# Designing a minibinder against a VapC45 PIN-like domain

The target is a bacterial VapC45 PIN like domain-containing protein.

Target sequence: MKLLVDNNLAPRLGRGLGALFDGIHEVVHIKDKFGTGSLPDEAWIEALGKEGGWCVLSADRRIAAKKPSRDLFLRSNLIGFFPLPAVTRLPLTSLTARILYLWPVLETTAGAMDRGCFEVGIKGNRLRPIA

Starting minibinder: QAALPRGSPAYRALRRSMYLEIIRELSRMIRELEEEEEEEEELSEEARERNRARRAALRRQLRFLEEMRDKLEDALAADDQ

Predicted structure:
Amino acid sequence: MKLLVDNNLAPRLGRGLGALFDGIHEVVHIKDKFGTGSLPDEAWIEALGKEGGWCVLSADRRIAAKKPSRDLFLRSNLIGFFPLPAVTRLPLTSLTARILYLWPVLETTAGAMDRGCFEVGIKGNRLRPIA
Amino acid sequence: QAALPRGSPAYRALRRSMYLEIIRELSRMIRELEEEEEEEEELSEEARERNRARRAALRRQLRFLEEMRDKLEDALAADDQ
Repeated sequence: MKLLVDNNLAPRLGRGLGALFDGIHEVVHIKDKFGTGSLPDEAWIEALGKEGGWCVLSADRRIAAKKPSRDLFLRSNLIGFFPLPAVTRLPLTSLTARILYLWPVLETTAGAMDRGCFEVGIKGNRLRPIA
Repeated sequence: QAALPRGSPAYRALRRSMYLEIIRELSRMIRELEEEEEEEEELSEEARERNRARRAALRRQLRFLEEMRDKLEDALAADDQ
């Protein structure tokens, strides 16, 4: 699985998961992939779409909620995982553990779907579709 | 908050603390899933068959979390050497 971690989540989350999955999955923070975290959403969404095969972890649910960005995101054949506020407020270590707990489900979703937006909740072993 | 040099003793102590916390969280999650697996194994053969996909997913998740915990423990051991 290829996973981009958006700028609204800590670079250490992306770097930690990237190191843990080295040689198995590609996990990269947006700052490390593009050299900056200040890209407009349209720019990095289109760039990932051109590469293909990317998933996104982002705390910015507006990407999935607002039609222009949602349409661009889905048209770019991206799969988005959007942690709810209860999840994004966790300490980094607890957030990391929650993502690892869900990792088989994230991977199954990425393999089964061409595109989509999914909420990541604080409990359970399922993702909730939001687009 | 303050950026630590990646090779410094303070950076390594912080990373060690973070890895230990993640290992603790994973160990808790593993115990919860092991309890869930035990409950599934105690069901009748008919109920276990109905739950086949869920039981397979549970075992897959357990193996994965155990692997992640092992990797973190190995990383800590390498830092100590």

Every structure and binding effect here is a computed prediction, and no binder has been made or tested.

## The two helices and their central contacts

What happens when the first reference, the starting design, receives L26R/M68S?

Result: The candidate scores far below it, and cannot be placed reliably. Leu26 in binder helix 1 and Met68 in helix 2 originally share the target's Leu100, with Met68 also reaching Leu20 and Phe21. Charged arginine and small, polar serine probably suit this oily patch poorly.

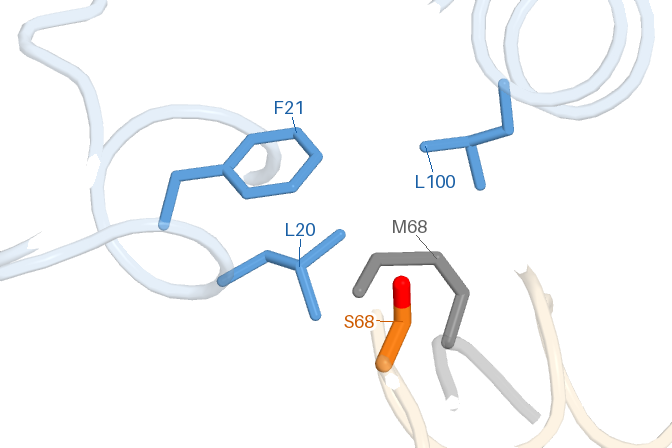
M68S beside target Leu20, Phe21 and Leu100, with the old side chain gray, the new one orange and target residues blue. Each close-up shows one of several predicted models, with close polar atoms joined by dashes; only those that persist from model to model count as bonds in the text.

What about E21L/M29L, both in helix 1?

Result: These edits are predicted to impair binding greatly. Leucine at 21 still touches target Thr93 but cannot keep glutamate's hydrogen bond, and binder Glu25 loses its bond to target Ser94. Leucine at 29 retains target Ala97 and Tyr101, so the polar losses may matter more.

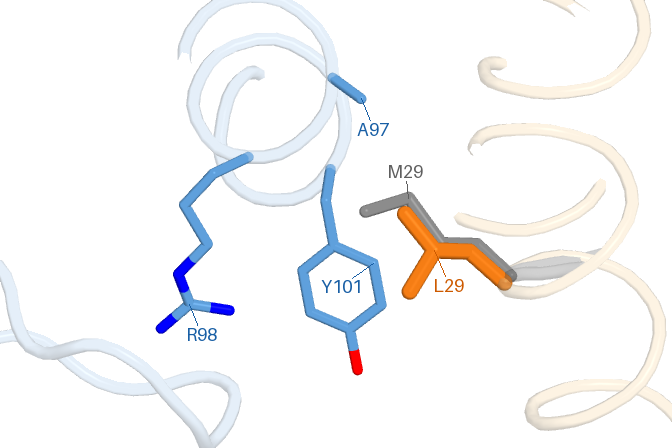
M29L near target Ala97, Arg98 and Tyr101.

How does L14S/E21Q compare?

Result: It scores above the reference and replaces it. Binder Leu14 only grazes target Arg12, whereas serine hydrogen-bonds to it. Glutamine at 21 drops the charge but keeps the bond to target Thr93. The new bond is a plausible cause, though neither edit is tried alone.

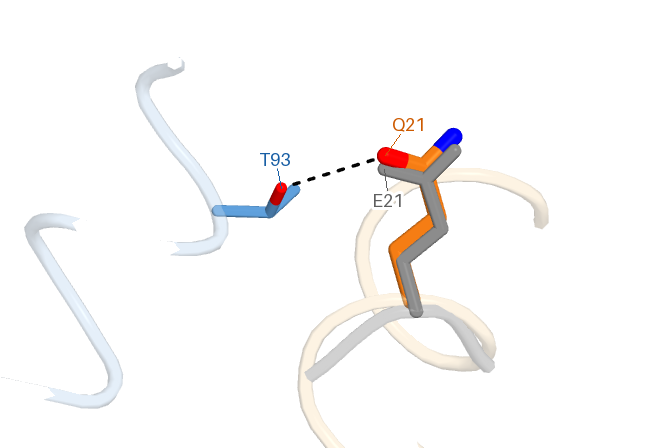
E21Q beside target Thr93.

What does E25D/L72M do?

Result: By the model, this candidate is far less likely to bind. The shorter aspartate keeps the hydrogen bond to target Ser94 but no longer rests against Ser94 or Ala97, and methionine at 72 gives up target Leu20. The binder shifts, loosening its Ser14 and Met18 from the target.

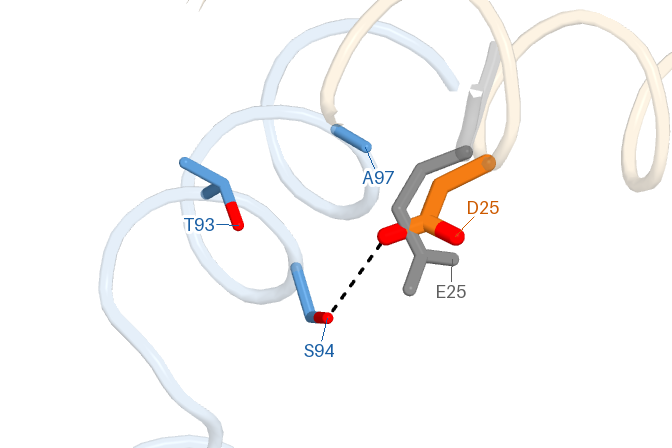
E25D near target Thr93, Ser94 and Ala97.

Where does E25N/Q61F/F64Y lead?

Result: It scores far below the reference, with no trustworthy pose. Phenylalanine cannot reproduce binder Gln61's hydrogen bonds to target Asn125 and the Tyr101 backbone. Tyrosine at 64 adds a hydroxyl to a ring lying among target Phe21, Leu100, Trp103 and Pro104, while asparagine shortens position 25. Any could contribute.

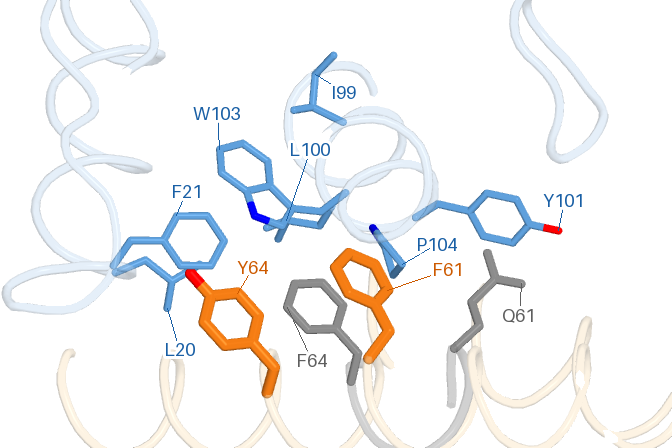
F64Y/Q61F laid onto the earlier pose, near target Phe21, Tyr101, Trp103 and Pro104.

## Helix 1 and the target around Thr93

What follows from I22V/A57K?

Result: A large impairment of binding is predicted. Valine, one carbon smaller than isoleucine, still meets target Thr93 and Thr96. Lysine at 57 in helix 2 just brushes target Asn125, where alanine has no lasting contact. These small differences do not explain the drop.

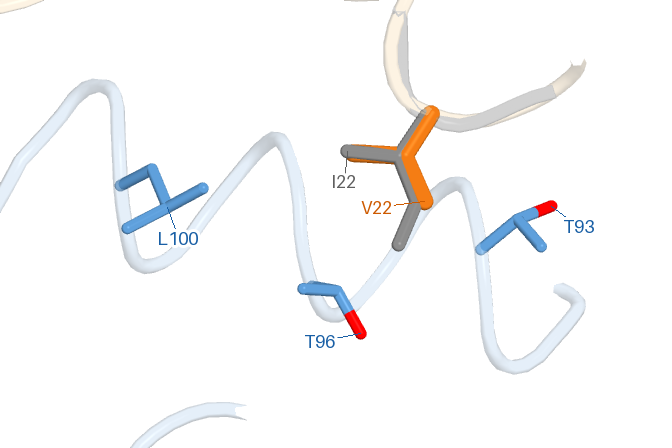
I22V near target Thr93, Thr96 and Leu100.

And the aromatic pair R15W/M18F?

Result: It scores about level with the reference, which stays. Binder Arg15 scarcely reaches target Arg12, while tryptophan spreads across Arg12, Arg15 and Gly16. Phenylalanine at 18 keeps methionine's partners, target Arg12, Leu92 and Thr93. Binder Phe64 loses target Leu100, perhaps offsetting the added contact.

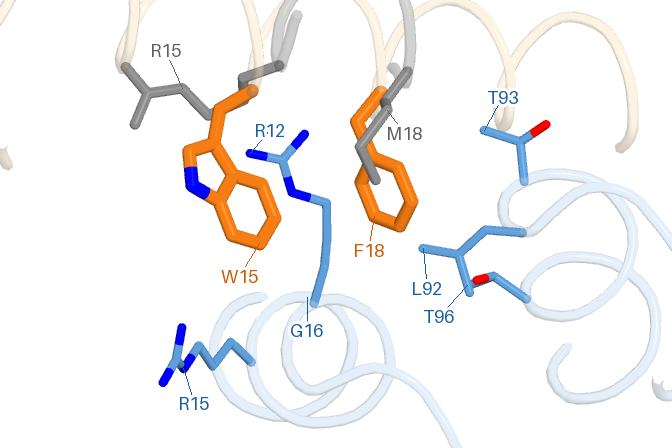
M18F/R15W near target Arg12, Arg15, Gly16, Leu92 and Thr93.

How does I22V/L33F fare?

Result: The model finds it much less likely to bind. Valine again holds target Thr93 and Thr96, but phenylalanine at 33 loses leucine's contact with target Tyr101. The ring may fit poorly there, although a contribution from valine cannot be excluded.

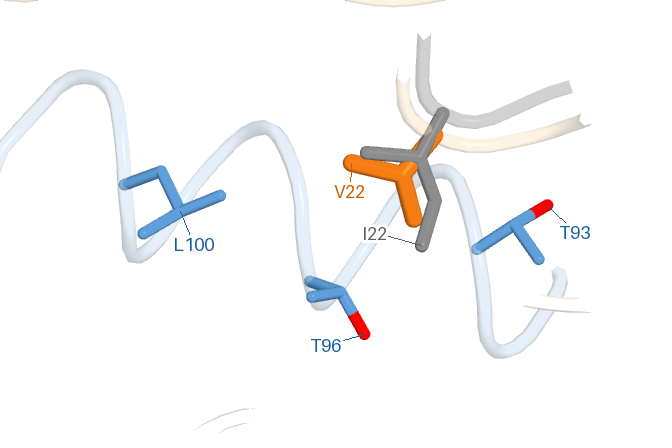
I22V beside target Thr93, Thr96 and Leu100.

What is the effect of E25M/L26W/K71L?

Result: Predicted binding is severely impaired, and the binder's placement is uncertain. Methionine cannot replace Glu25's hydrogen bond to target Ser94, and tryptophan may crowd the space Leu26 fills against target Ala97 and Leu100. Leucine also replaces binder Lys71 beside target Leu20, so the causes are entangled.

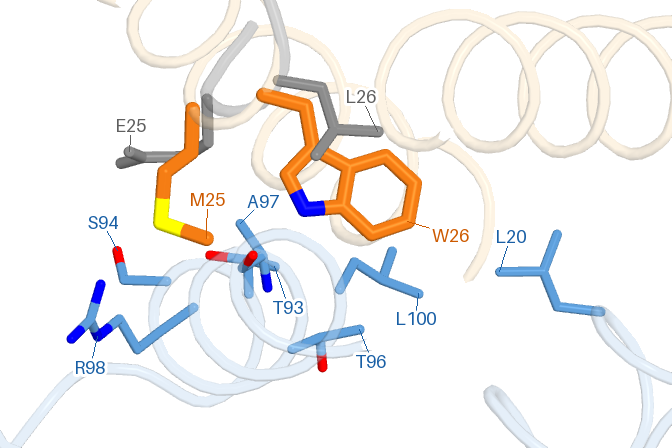
L26W/E25M laid onto the earlier pose, near target Ser94, Ala97 and Leu100.

## Both helices and the target from Phe21 to Pro104

What does the model make of R15W/R54Y/Q61Y?

Result: The edits are predicted to improve binding, and this candidate becomes the reference. Tryptophan again covers target Arg12, Arg15 and Gly16. Tyrosine at 54, replacing an unengaged arginine, lies against target Pro104 and Asn125 and takes over binder Gln61's hydrogen bond to the target's Tyr101 backbone. Tyrosine at 61 meets target Phe21, Trp103 and Pro104.

As the pose shifts, binder Tyr19 bonds to the target's Gly16 backbone, and binder Glu25 replaces Gln21 in bonding to target Thr93. The tyrosines may cooperate, one supplying the polar bond and the other covering nonpolar surface, but neither is isolated.

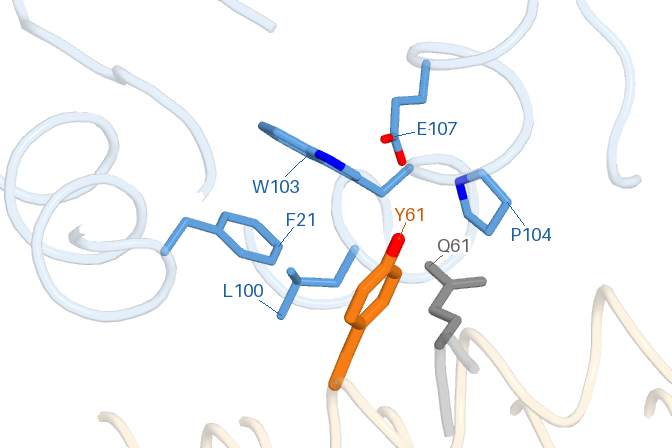
Q61Y near target Phe21, Trp103 and Pro104, with the old binder laid onto the new pose.

Where does M18F/A57K/F64R stand?

Result: Predicted binding is essentially unchanged, and the reference stays. Phenylalanine at 18 adds target Arg12 and Thr96, and lysine at 57 settles against target Pro104. Binder Phe64, now beside target Leu20, Phe21 and Ile24, becomes an arginine that loses Phe21 but bonds to the Leu20 and Asp22 backbones. Those bonds may compensate for the missing ring.

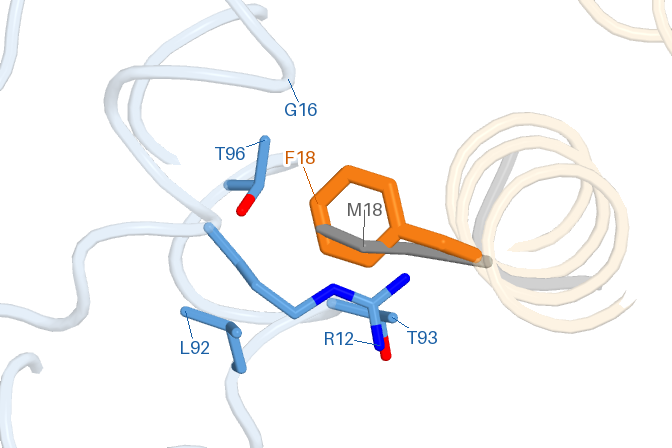
M18F near target Arg12, Leu92, Thr93 and Thr96.

What comes of Q1R/Y19S/E25D?

Result: The candidate scores below the reference. Serine at 19 loses the bond to target Gly16, and aspartate at 25 keeps target Ser94 but loses Thr93, probably for lack of reach. Arginine at the binder's tip only skims target Ala19, which glutamine lies against, though neighboring loop residues gain contacts.

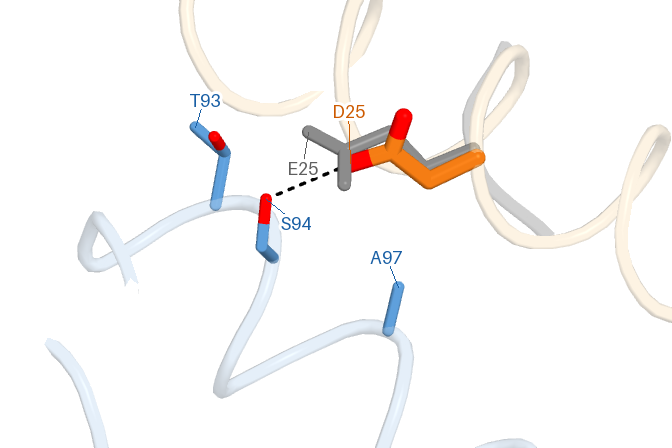
E25D beside target Thr93, Ser94 and Ala97.

What happens with I22V/F64R?

Result: It is about as likely to bind as the reference, by the model, and is not adopted. Valine keeps target Thr93, Thr96 and Ala97, while arginine again trades target Phe21 for backbone bonds to Leu20 and Asp22. Valine at 22 thus seems tolerable in some settings.

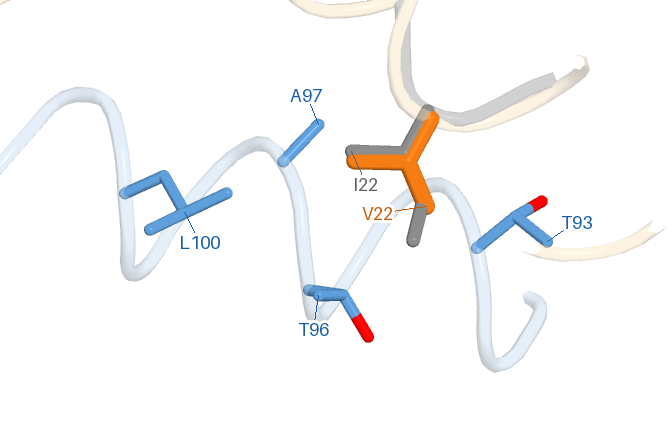
I22V near target Thr93, Thr96, Ala97 and Leu100.

How does M29L/Y61K perform?

Result: It falls far below the reference. Lysine at 61 hydrogen-bonds to target Asn125 and the Tyr101 backbone, but abandons Phe21, Trp103 and Pro104. Leucine at 29 loses target Ala97, and the pose shifts. The new bonds apparently cannot make up for these losses.

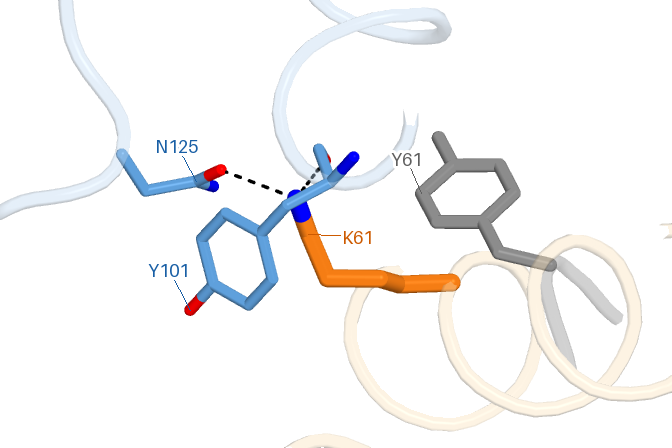
Y61K near target Tyr101 and Asn125, with the old binder laid onto the new pose.

## The target's Arg12 to Leu20 and neighboring surface

What does Y19S/L65V bring?

Result: It is predicted to impair binding markedly. Serine again loses the bond to target Gly16. Valine at 65 in helix 2 keeps target Leu20 but seems too short for Leu100. Binder Ser14 and Glu25 also lose their bonds to target Arg12 and Thr93, respectively.

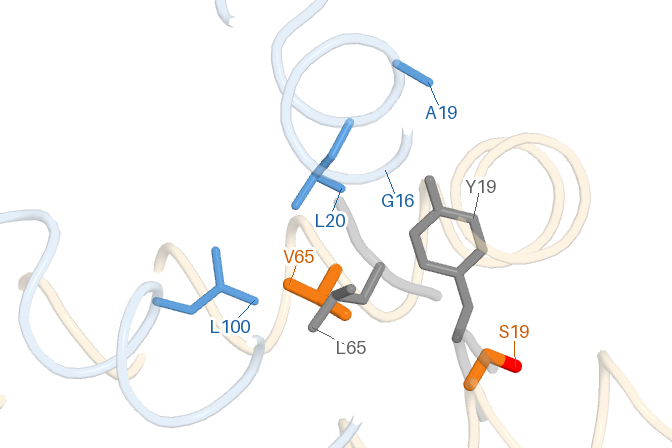
L65V/Y19S near target Gly16, Ala19, Leu20 and Leu100.

And S14V/L58F?

Result: The model rates it far less likely to bind and finds no dependable arrangement. Valine lacks the hydroxyl that links binder Ser14 to target Arg12. Phenylalanine may be too bulky where binder Leu58 nestles against target Tyr101 and Pro104.

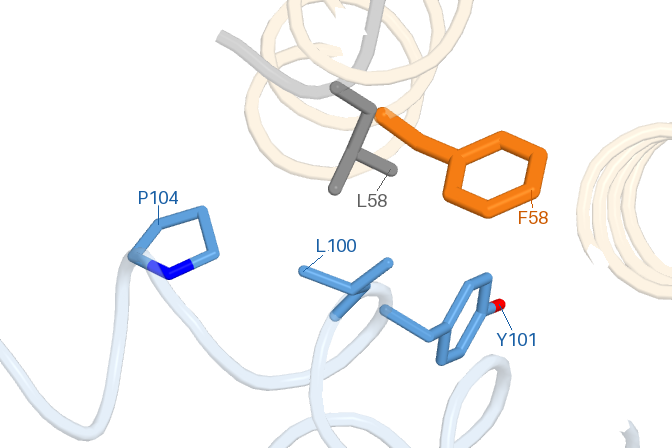
L58F near target Leu100, Tyr101 and Pro104.

How does L4V/I22M/E25D compare?

Result: It scores far below the reference. Valine in the binder's opening loop loses target Ala19, methionine at 22 keeps target Thr93 but loses Thr96 and Ala97, and aspartate at 25 makes no stable contact. Helix 1 probably loses much of its grip.

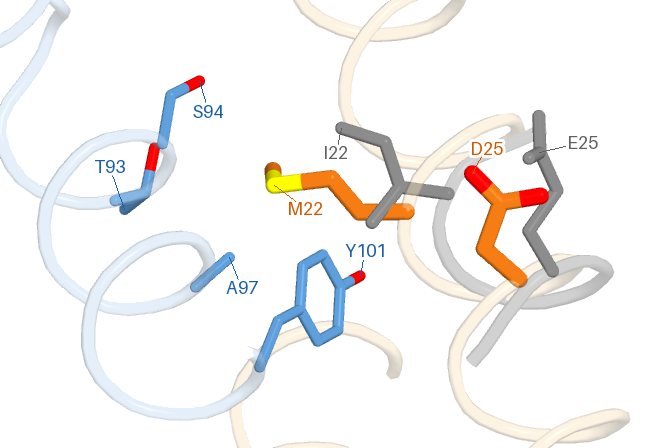
I22M/E25D near target Thr93, Ser94 and Ala97, with the old binder laid onto the new pose.

## The whole interface

The best design carries L14S/R15W/E21Q/R54Y/Q61Y. It scores far above the start, with a confidently predicted interface.

Final sequence: QAALPRGSPAYRASWRSMYLQIIRELSRMIRELEEEEEEEEELSEEARERNRAYRAALRRYLRFLEEMRDKLEDALAADDQ

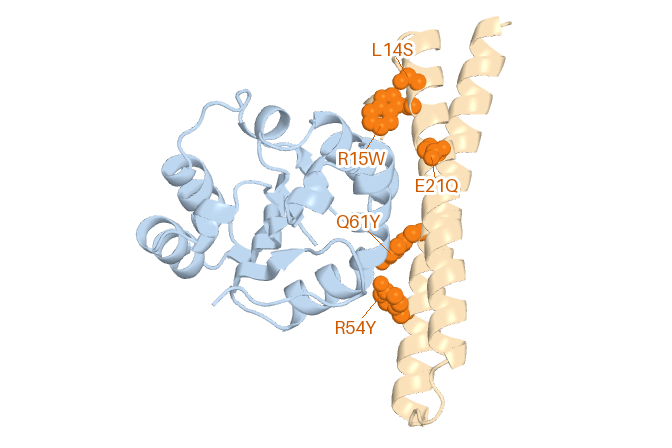
The final complex, with the target pale blue, the binder pale orange and side chains that differ from the start as orange spheres.

What does this target want from a binder? Because edits always come in groups, preferences at single positions are inferences.

On binder helix 1, the predictions favor a small hydrogen-bonding residue at 14 for target Arg12, and a long polar one, glutamate, at 25 for target Thr93 and Ser94. Binder Tyr19 reaches the target's Gly16 backbone, while Met18, Ile22, Leu26, Met29 and Leu33 form a nonpolar strip along the target from Leu92 to Tyr101. Tryptophan at 15 adds coverage without a clear benefit of its own.

On helix 2, they favor tyrosines at 54 and 61 around target Pro104, one bonding to the Tyr101 backbone and the other meeting Phe21 and Trp103. Leucines at 58 and 65 fill in against target Tyr101 and Leu100. In the final pose, position 64 accepts phenylalanine or arginine.

The predictions discourage shortening binder residues 19, 25 or 65, putting leucine at 29, or adding rings at 26, 33 or 58. Extra contacts or hydrogen bonds alone do not ensure better predicted binding.